The starting design was an antibody Fv set against a bacterial CopG family transcriptional regulator.

Target: MEQRIGIVAIIIDRPASVADVNLILHEHADLIVGRMGLPKAAPGIAVISLVVLGYQDKISSLSGKLGQVSGVVCNTVYSKHRVDA

Starting design: VH: DVQLQESGPSLVKPSQTLSLTCSVTGDSITNHRWSWIRKFPGNRLEYMGFVYSPEDINYNPSLKSRISITRDTSKNQYYLDLNSVTTEDTATYYCANFLYGYWGQGTLVTVSA VL: DIVLTQSPATLSVTPGNSVSLSCRASQSVIDLLHWYQQKSHESPRLLIKYASSRMSGIPSRFSGSGSGTDFTLSINSVETEDFGMYFCQQVYSLPYTFGGGTKLEIK

Predicted complex (target, then binder):
Amino acid sequence: MEQRIGIVAIIIDRPASVADVNLILHEHADLIVGRMGLPKAAPGIAVISLVVLGYQDKISSLSGKLGQVSGVVCNTVYSKHRVDA
Amino acid sequence: DVQLQESGPSLVKPSQTLSLTCSVTGDSITNHRWSWIRKFPGNRLEYMGFVYSPEDINYNPSLKSRISITRDTSKNQYYLDLNSVTTEDTATYYCANFLYGYWGQGTLVTVSA
Amino acid sequence: DIVLTQSPATLSVTPGNSVSLSCRASQSVIDLLHWYQQKSHESPRLLIKYASSRMSGIPSRFSGSGSGTDFTLSINSVETEDFGMYFCQQVYSLPYTFGGGTKLEIK
């Protein structure tokens, strides 16, 4: 199996959901190479951008869990390049 | 503790609208997506839809335009309206939140002439 | 819609023995699958979240495993309180769907 590198864009339009998002990110910390967060990118809107490295199904699990949190939209962009362990 | 309770009629005539209320205590309905699920005779469960906000509502395509899920934040309640019911809509109806596993007790609605 | 097929439909067991319940998805749901228990005249109770994460208050004799399309709920040393219906639910793709259930009954 090959690892993928990608960017996960997370937009949160419900401030109370930020805590649930952070718990999910903590559970998947092994995938996260880098993180940038703007807790007030606009009124009532938080943004998190992640650089992730991991197996495809692990990254998809992270994004799937995030997508179930109310007020959260997330999208992942993958590099075409694959990374061997 | 969060509690959910369904209320509404137990008998509805064919072609009418089935209307149910879910009353939520212990949490604000603004905090979560709140779902309606039904269980048919024979133990088949069907996801009907959820409401989070006026802009974030989802309906099972199998119910097409017959379904409407709304909320009233001042009463901490959300609602199911299912139009043009038939006997095939006879089921136990539940309100629920899947993320935390909250479910109401369920209410049996029978559709019969 | 993603179809979840549960097997067997009925499972008869003597208390103290162990069982495994199967849920198979028509396409990959990764690990976005939940397990519920429903006893007669009760609402569903969430046992296992995301294939393998046991909910707080659920006895350790319950465990979940699998990913992709094949999932298993295991109950070690079944107790009399465990008899009832068990359902799987995928939360990968809308509309969310449930399996047809497995009835666990006393042998």

Binder residues are marked VH or VL and numbered sequentially along each chain; unmarked residues are the target's. The VH loops lay over the target's loop residues Arg14, Ser70 and Gly71 and reached the helical Asp20, while VL followed the helical stretch from Asp57 to Gln68. All structures and outcomes here were computed, and none was measured in a laboratory.

## Variant 1: VH Y52I/VL D31S

VH Tyr52 in CDR-H2 rested against Arg14, Ser70 and Gly71. VL Asp31 in CDR-L1 hydrogen-bonded to Ser61 and formed a salt bridge with Lys65. When both were replaced, the predicted complex was much weaker. No reliable pose emerged; losing the ring, the charge pair or both may have been responsible.

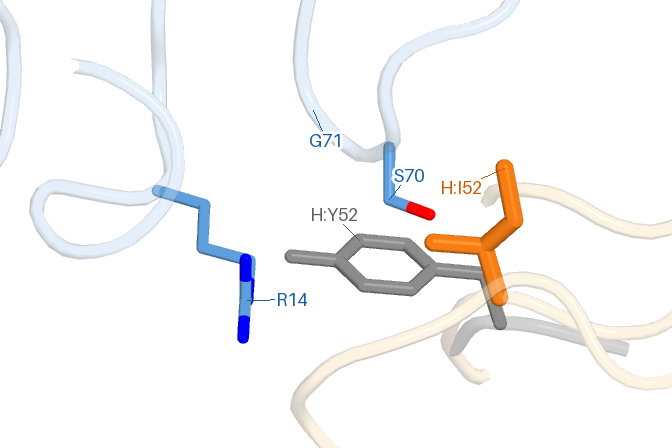
VH Y52I overlaid on the earlier pose near Arg14, Ser70 and Gly71, with the old side chain gray, the new orange and the target blue. In every panel, a dashed line is a polar contact in that particular model; the text counts only contacts that most of the models share.

## Variant 2: VH N31S/VL Y50V

VH Asn31 in CDR-H1 hydrogen-bonded to Arg14. VL Tyr50 in CDR-L2 lay against Lys65 and Gln68, hydrogen-bonding to the latter. Carrying these replacements, the binder was greatly impaired in predicted binding relative to the working design. Its placement became uncertain, perhaps because the shorter side chains fell short of their partners.

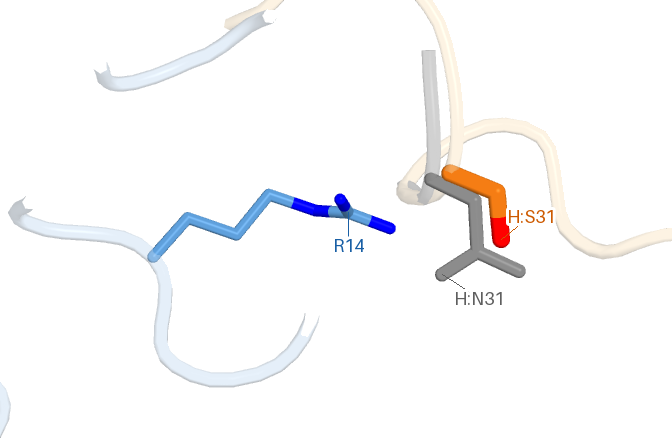
VH N31S overlaid on the earlier pose beside Arg14.

## Variant 3: VH Y100R/VL L32W

VH Tyr100 in CDR-H3 hydrogen-bonded to Asp20, and VL Leu32 sat against Gly64 and Lys65. With this pair, predicted affinity fell sharply. No dependable pose was found. Arginine could in principle pair with Asp20, but tryptophan may have been too bulky so close to the helix.

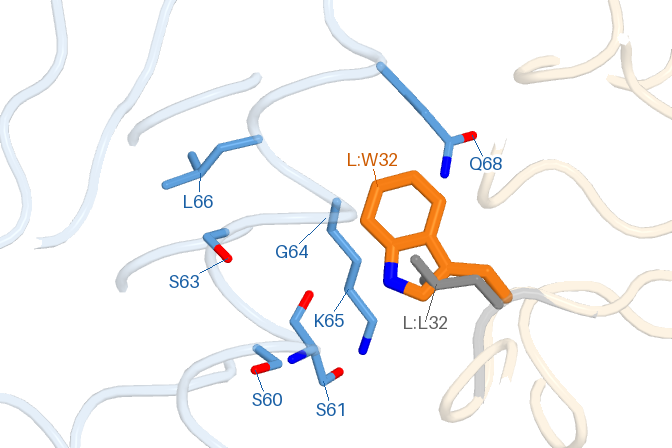
VL L32W overlaid on the earlier pose along target residues Ser60, Ser61 and Ser63 to Leu66, with Gln68.

## Variant 4: VH Y52F/VL I30V

VH Tyr52 covered Arg14, Ser70 and Gly71, while VL Ile30 touched Asp57, Ser60 and Ser61. Once these were replaced, the modelled complex was about as tight as before, and the working design stayed. VH Phe52 kept Arg14 and Ser70, VL Val30 kept only Ser61, and VL Tyr96 gained a hydrogen bond to Gln68. The hydroxyl of VH Tyr52 seemed dispensable.

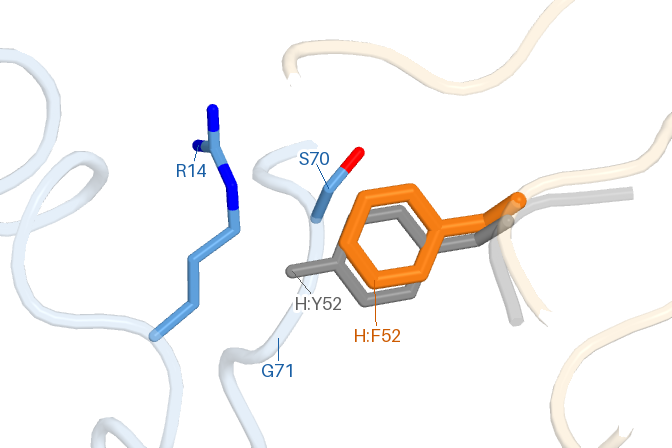
VH Y52F beside Arg14, Ser70 and Gly71.

## Variant 5: VH Y52R/VL Y50F

VH Tyr52 leaned on Arg14 and the Ser70 loop, and VL Tyr50 met Lys65 and hydrogen-bonded to Gln68. Bearing these replacements, the binder was predicted to bind less well than the working design. It found no settled position. Arginine may have repelled Arg14, and phenylalanine had no hydroxyl to offer Gln68.

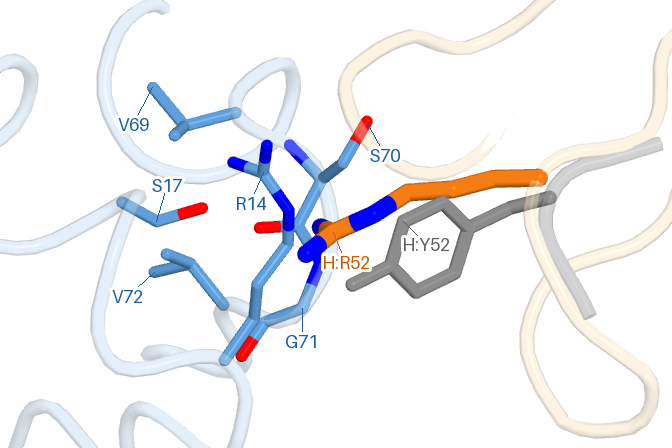
VH Y52R overlaid on the earlier pose near Arg14, Ser17 and Val69 to Val72.

## Variant 6: VH Y52K/VL L32I

The positions changed were VH Tyr52, against Arg14, Ser70 and Gly71, and VL Leu32, against Gly64 and Lys65. Expected affinity dropped steeply, and the pose was again unresolved. A positive charge beside Arg14 was once more a suspect, although isoleucine's different branching may also have fitted the helix poorly.

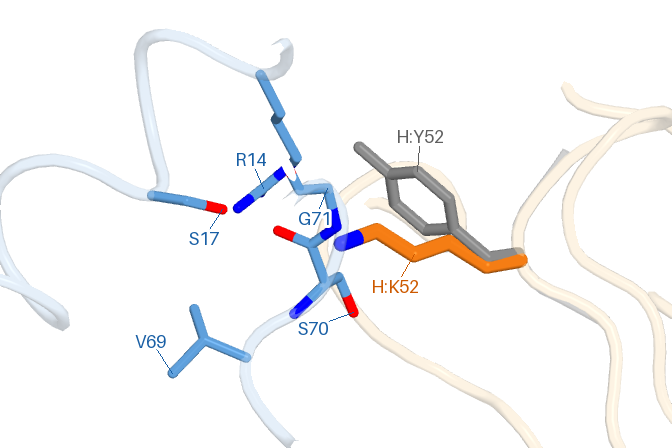
VH Y52K overlaid on the earlier pose near Arg14, Ser17 and Val69 to Gly71.

## Variant 7: VH Y52D/VL L94Y

VH Tyr52 lay across Arg14, Ser70 and Gly71, whereas VL Leu94 in CDR-L3 had no lasting contact. When these replacements were introduced, the predicted complex was much tighter, and this became the working design.

VH Asp52 formed a salt bridge with Arg14, nestled against Ser70, and hydrogen-bonded to Ser70 and the Gly71 backbone. VH Asn31 lost its hold on Arg14, while VH Arg33 gained contact with Gln68 and VH Leu99 with Val69. VL Tyr94 stayed clear of the target. A carboxylate matching this positive, polar patch was the likeliest explanation, though neither replacement was tested alone.

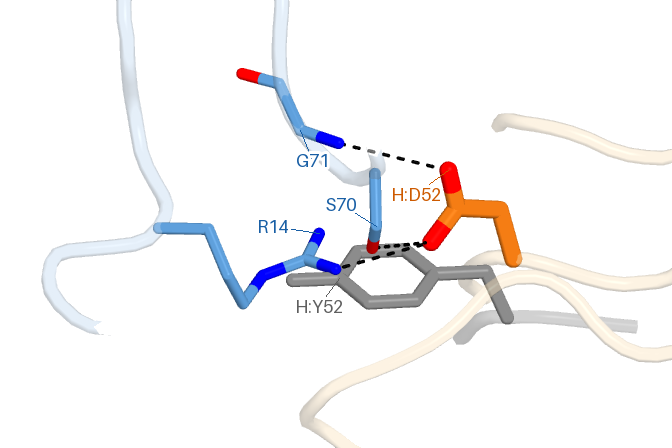
VH Y52D with Arg14, Ser70 and Gly71.

## Variant 8: VH N31S/VH S53E

VH Asn31 now only grazed Ala16 and Ser70, and VH Ser53 brushed Arg14. Carrying the pair, the binder was impaired in modelled binding relative to the working design. VH Ser31 stayed peripheral, and VH Glu53 made no salt bridge with Arg14. VH Arg33 and VL Tyr50 no longer pressed against Gln68, but the contacts did not clearly explain the decline.

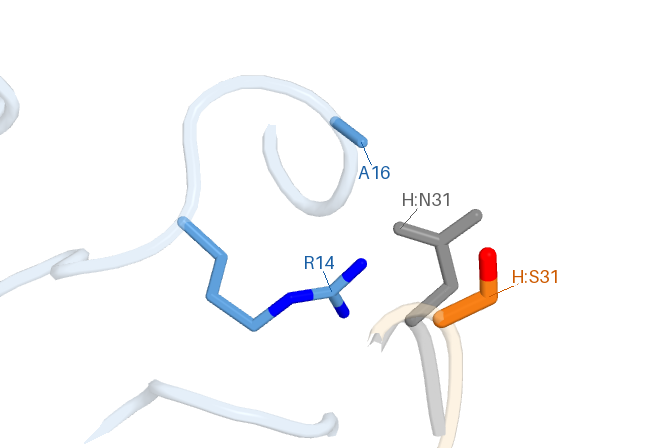
VH N31S near Arg14 and Ala16.

## Variant 9: VH L99F/VL Y96H

VH Leu99 in CDR-H3 touched Val69, and VL Tyr96 in CDR-L3 skimmed Gln68. With these replacements, predicted affinity rose, and both were carried forward. VH Phe99 spanned Asp20, Gln68 and Val69, and VH Tyr100 settled against Asp20, while VL His96 remained marginal. The broader ring probably filled this space better, although VL His96 may have contributed. VH Arg33 and VL Tyr50 lost their packing with Gln68 here too, suggesting that it was expendable.

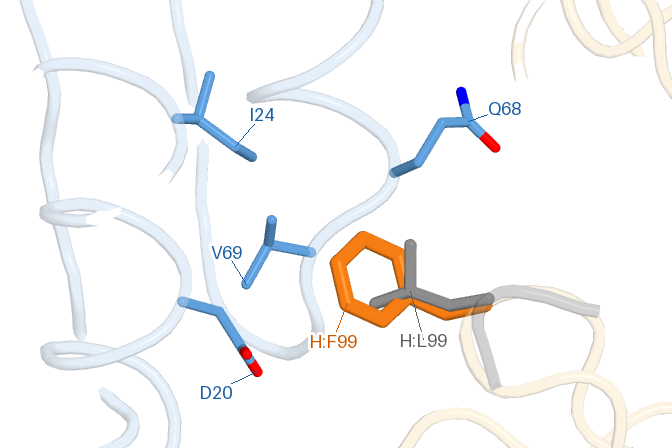
VH L99F among Asp20, Ile24, Gln68 and Val69.

## Variant 10: VH F98L/VL I30L

VH Phe98 had no persistent target contact, and VL Ile30 lay against Asp57, Ser60 and Ser61. When both became leucine, the computed complex was tighter, and the variant became the working design. VH Leu98 stayed off the target, VL Leu30 kept Asp57 and Ser60, and VL Leu32 regained contact with Lys65. CDR-L1 may have seated better on the helix, but these small shifts left the cause unclear.

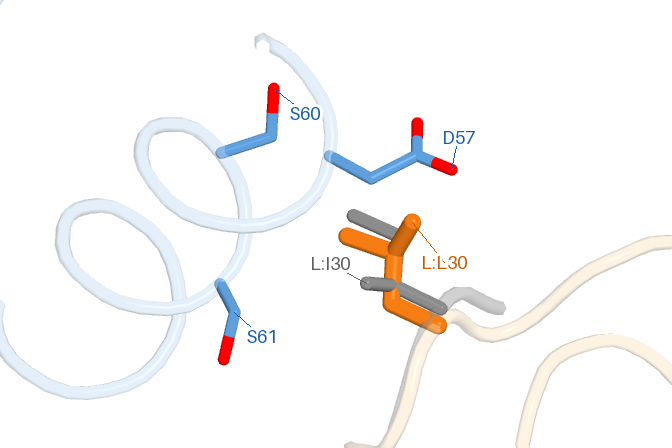
VL I30L beside Asp57, Ser60 and Ser61.

## Variant 11: VH R33H/VL V91N

VH Arg33 in CDR-H1 hydrogen-bonded to the backbone of Gly67 and Gln68, and VL Val91 lightly touched Gln68. Carrying these replacements, the binder was predicted to bind far less well than the working design. It took a different pose, with VH His33 against Asp57 and hydrogen-bonded to Ser61, and VL Asn91 out of steady contact. Arginine's long reach to the carbonyls at the helix end had probably helped fix the original orientation.

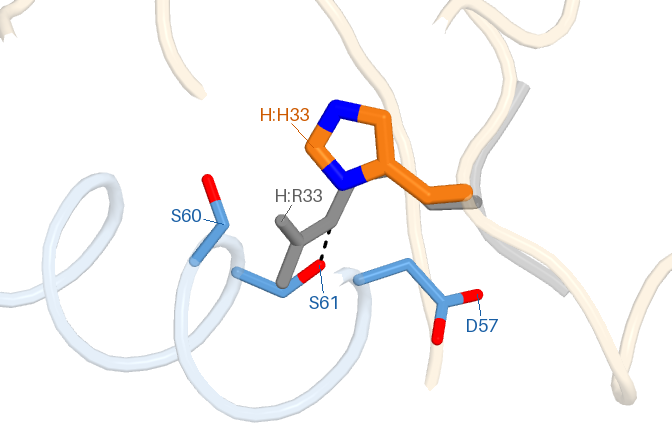
VH R33H near Asp57, Ser60 and Ser61, with the old binder overlaid on the new pose.

## Variant 12: VH N31M/VL D31T

VH Asn31 rested on Ala16, while VL Asp31 engaged Ser61 and Lys65. With this pair, expected affinity fell a long way. VH Met31 still touched Ala16 and VL Thr31 still hydrogen-bonded to Ser61, but the salt bridge to Lys65 was gone. That loss was the likeliest cause, and it echoed the variant containing VL D31S.

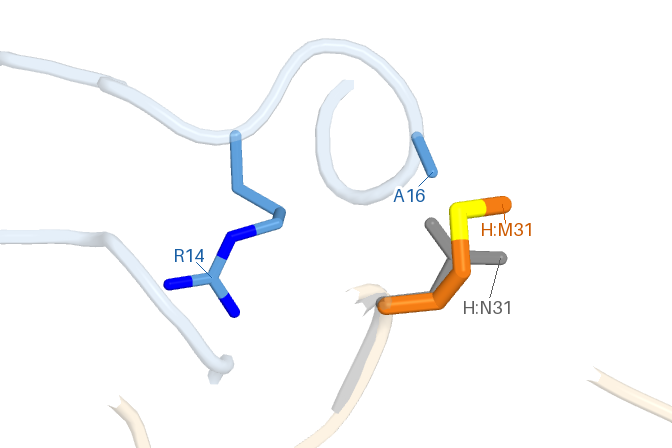
VH N31M near Arg14 and Ala16.

## Variant 13: VH H32G/VH Y100L

VH His32 lay at the fringe of Arg14 and Ser70, and VH Tyr100 both touched and hydrogen-bonded to Asp20. When they were replaced, the predicted complex was weaker. VH Leu100 lost Asp20, and VH Asp52 lost its packing with Ser70 and its bond to Gly71. New hydrogen bonds from the VH Gly32 backbone to Ser70 and from VL Tyr50 to Gln68 apparently did not compensate.

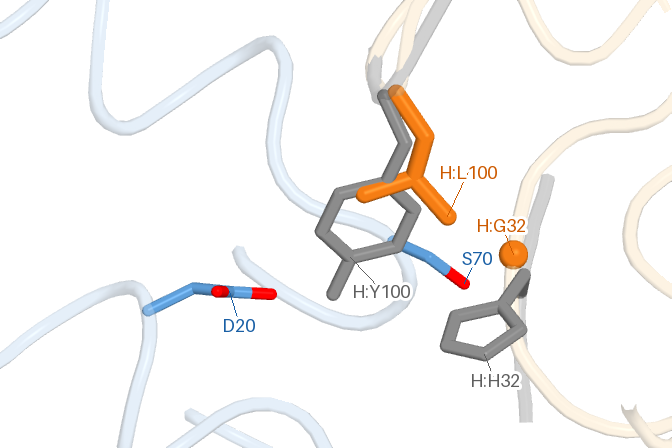
VH H32G/VH Y100L with Asp20 and Ser70.

## Variant 14: VH R33P/VH D52T

VH Arg33 held the backbone of Gly67 and Gln68, and VH Asp52 linked Arg14, Ser70 and Gly71. Bearing these replacements, the binder was severely impaired in computed binding relative to the working design. No convincing pose remained, plausibly because proline cannot donate hydrogen bonds and threonine has no charge to pair with Arg14.

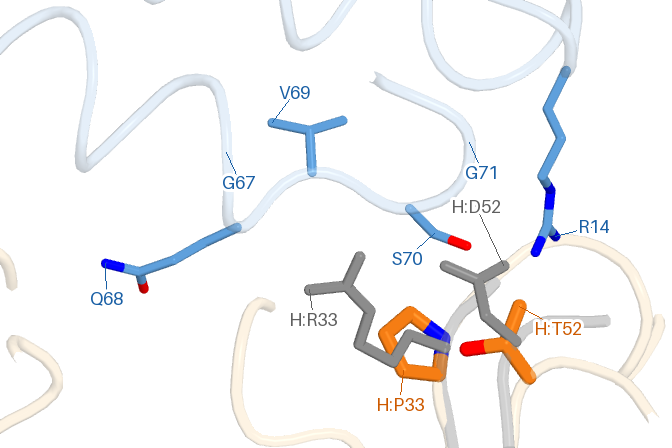
VH R33P/VH D52T with Arg14 and Gly67 to Gly71.

## Variant 15: VL L30F/VL D31E

VL Leu30 touched Asp57 and Ser60, and VL Asp31 bonded to Ser61 and Lys65. With these replacements, predicted affinity fell. VL Phe30 kept the same neighbors, while VL Glu31 stayed against Ser61 but paired with Lys58 instead of Lys65. Side-chain length therefore seemed to matter as well as charge, although the added ring may have shared responsibility.

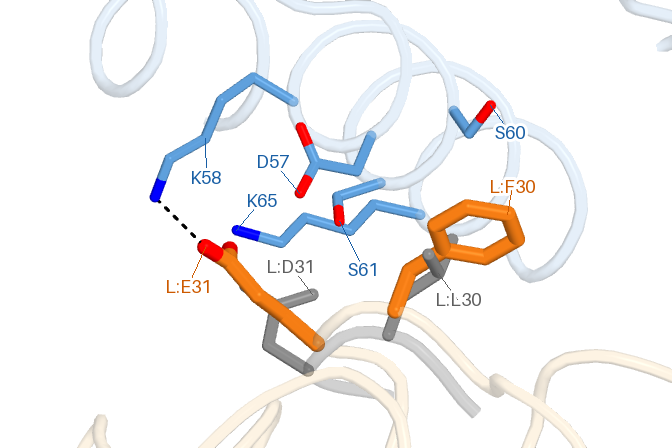
VL L30F/VL D31E with Asp57, Lys58, Ser60, Ser61 and Lys65.

## The design and its target

The best design overall was variant 10, carrying VH Y52D/F98L/L99F and VL I30L/L94Y/Y96H. It had a confidently modelled interface and was predicted to bind far better than the starting design.

Final design: VH: DVQLQESGPSLVKPSQTLSLTCSVTGDSITNHRWSWIRKFPGNRLEYMGFVDSPEDINYNPSLKSRISITRDTSKNQYYLDLNSVTTEDTATYYCANLFYGYWGQGTLVTVSA VL: DIVLTQSPATLSVTPGNSVSLSCRASQSVLDLLHWYQQKSHESPRLLIKYASSRMSGIPSRFSGSGSGTDFTLSINSVETEDFGMYFCQQVYSYPHTFGGGTKLEIK

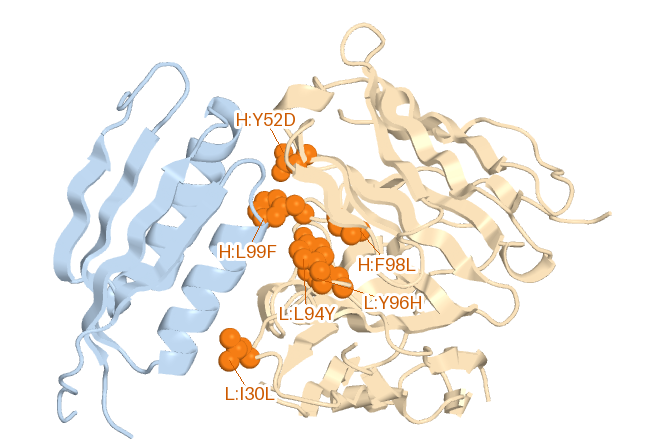
The whole final complex, with the target pale blue, the binder pale orange and side chains that differ from the start as orange spheres.

Because replacements came in pairs, preferences at single positions remained inferences. The predictions favored three polar anchors: aspartate at VH 52 for Arg14, Ser70 and Gly71; arginine at VH 33 for the backbone of Gly67 and Gln68; and aspartate at VL 31 for Ser61 and Lys65. Between them, they favored phenylalanine at VH 99 over Gln68 and Val69, and tyrosine at VH 100 to hydrogen-bond with Asp20. Along the helix, they favored leucines at VL 30 and VL 32, with tyrosine at VL 50 against Lys65.

The predictions argued against a positive charge at VH 52, removing the arginine at VH 33, neutralizing or lengthening the aspartate at VL 31, and placing bulky rings at VL 30 or VL 32.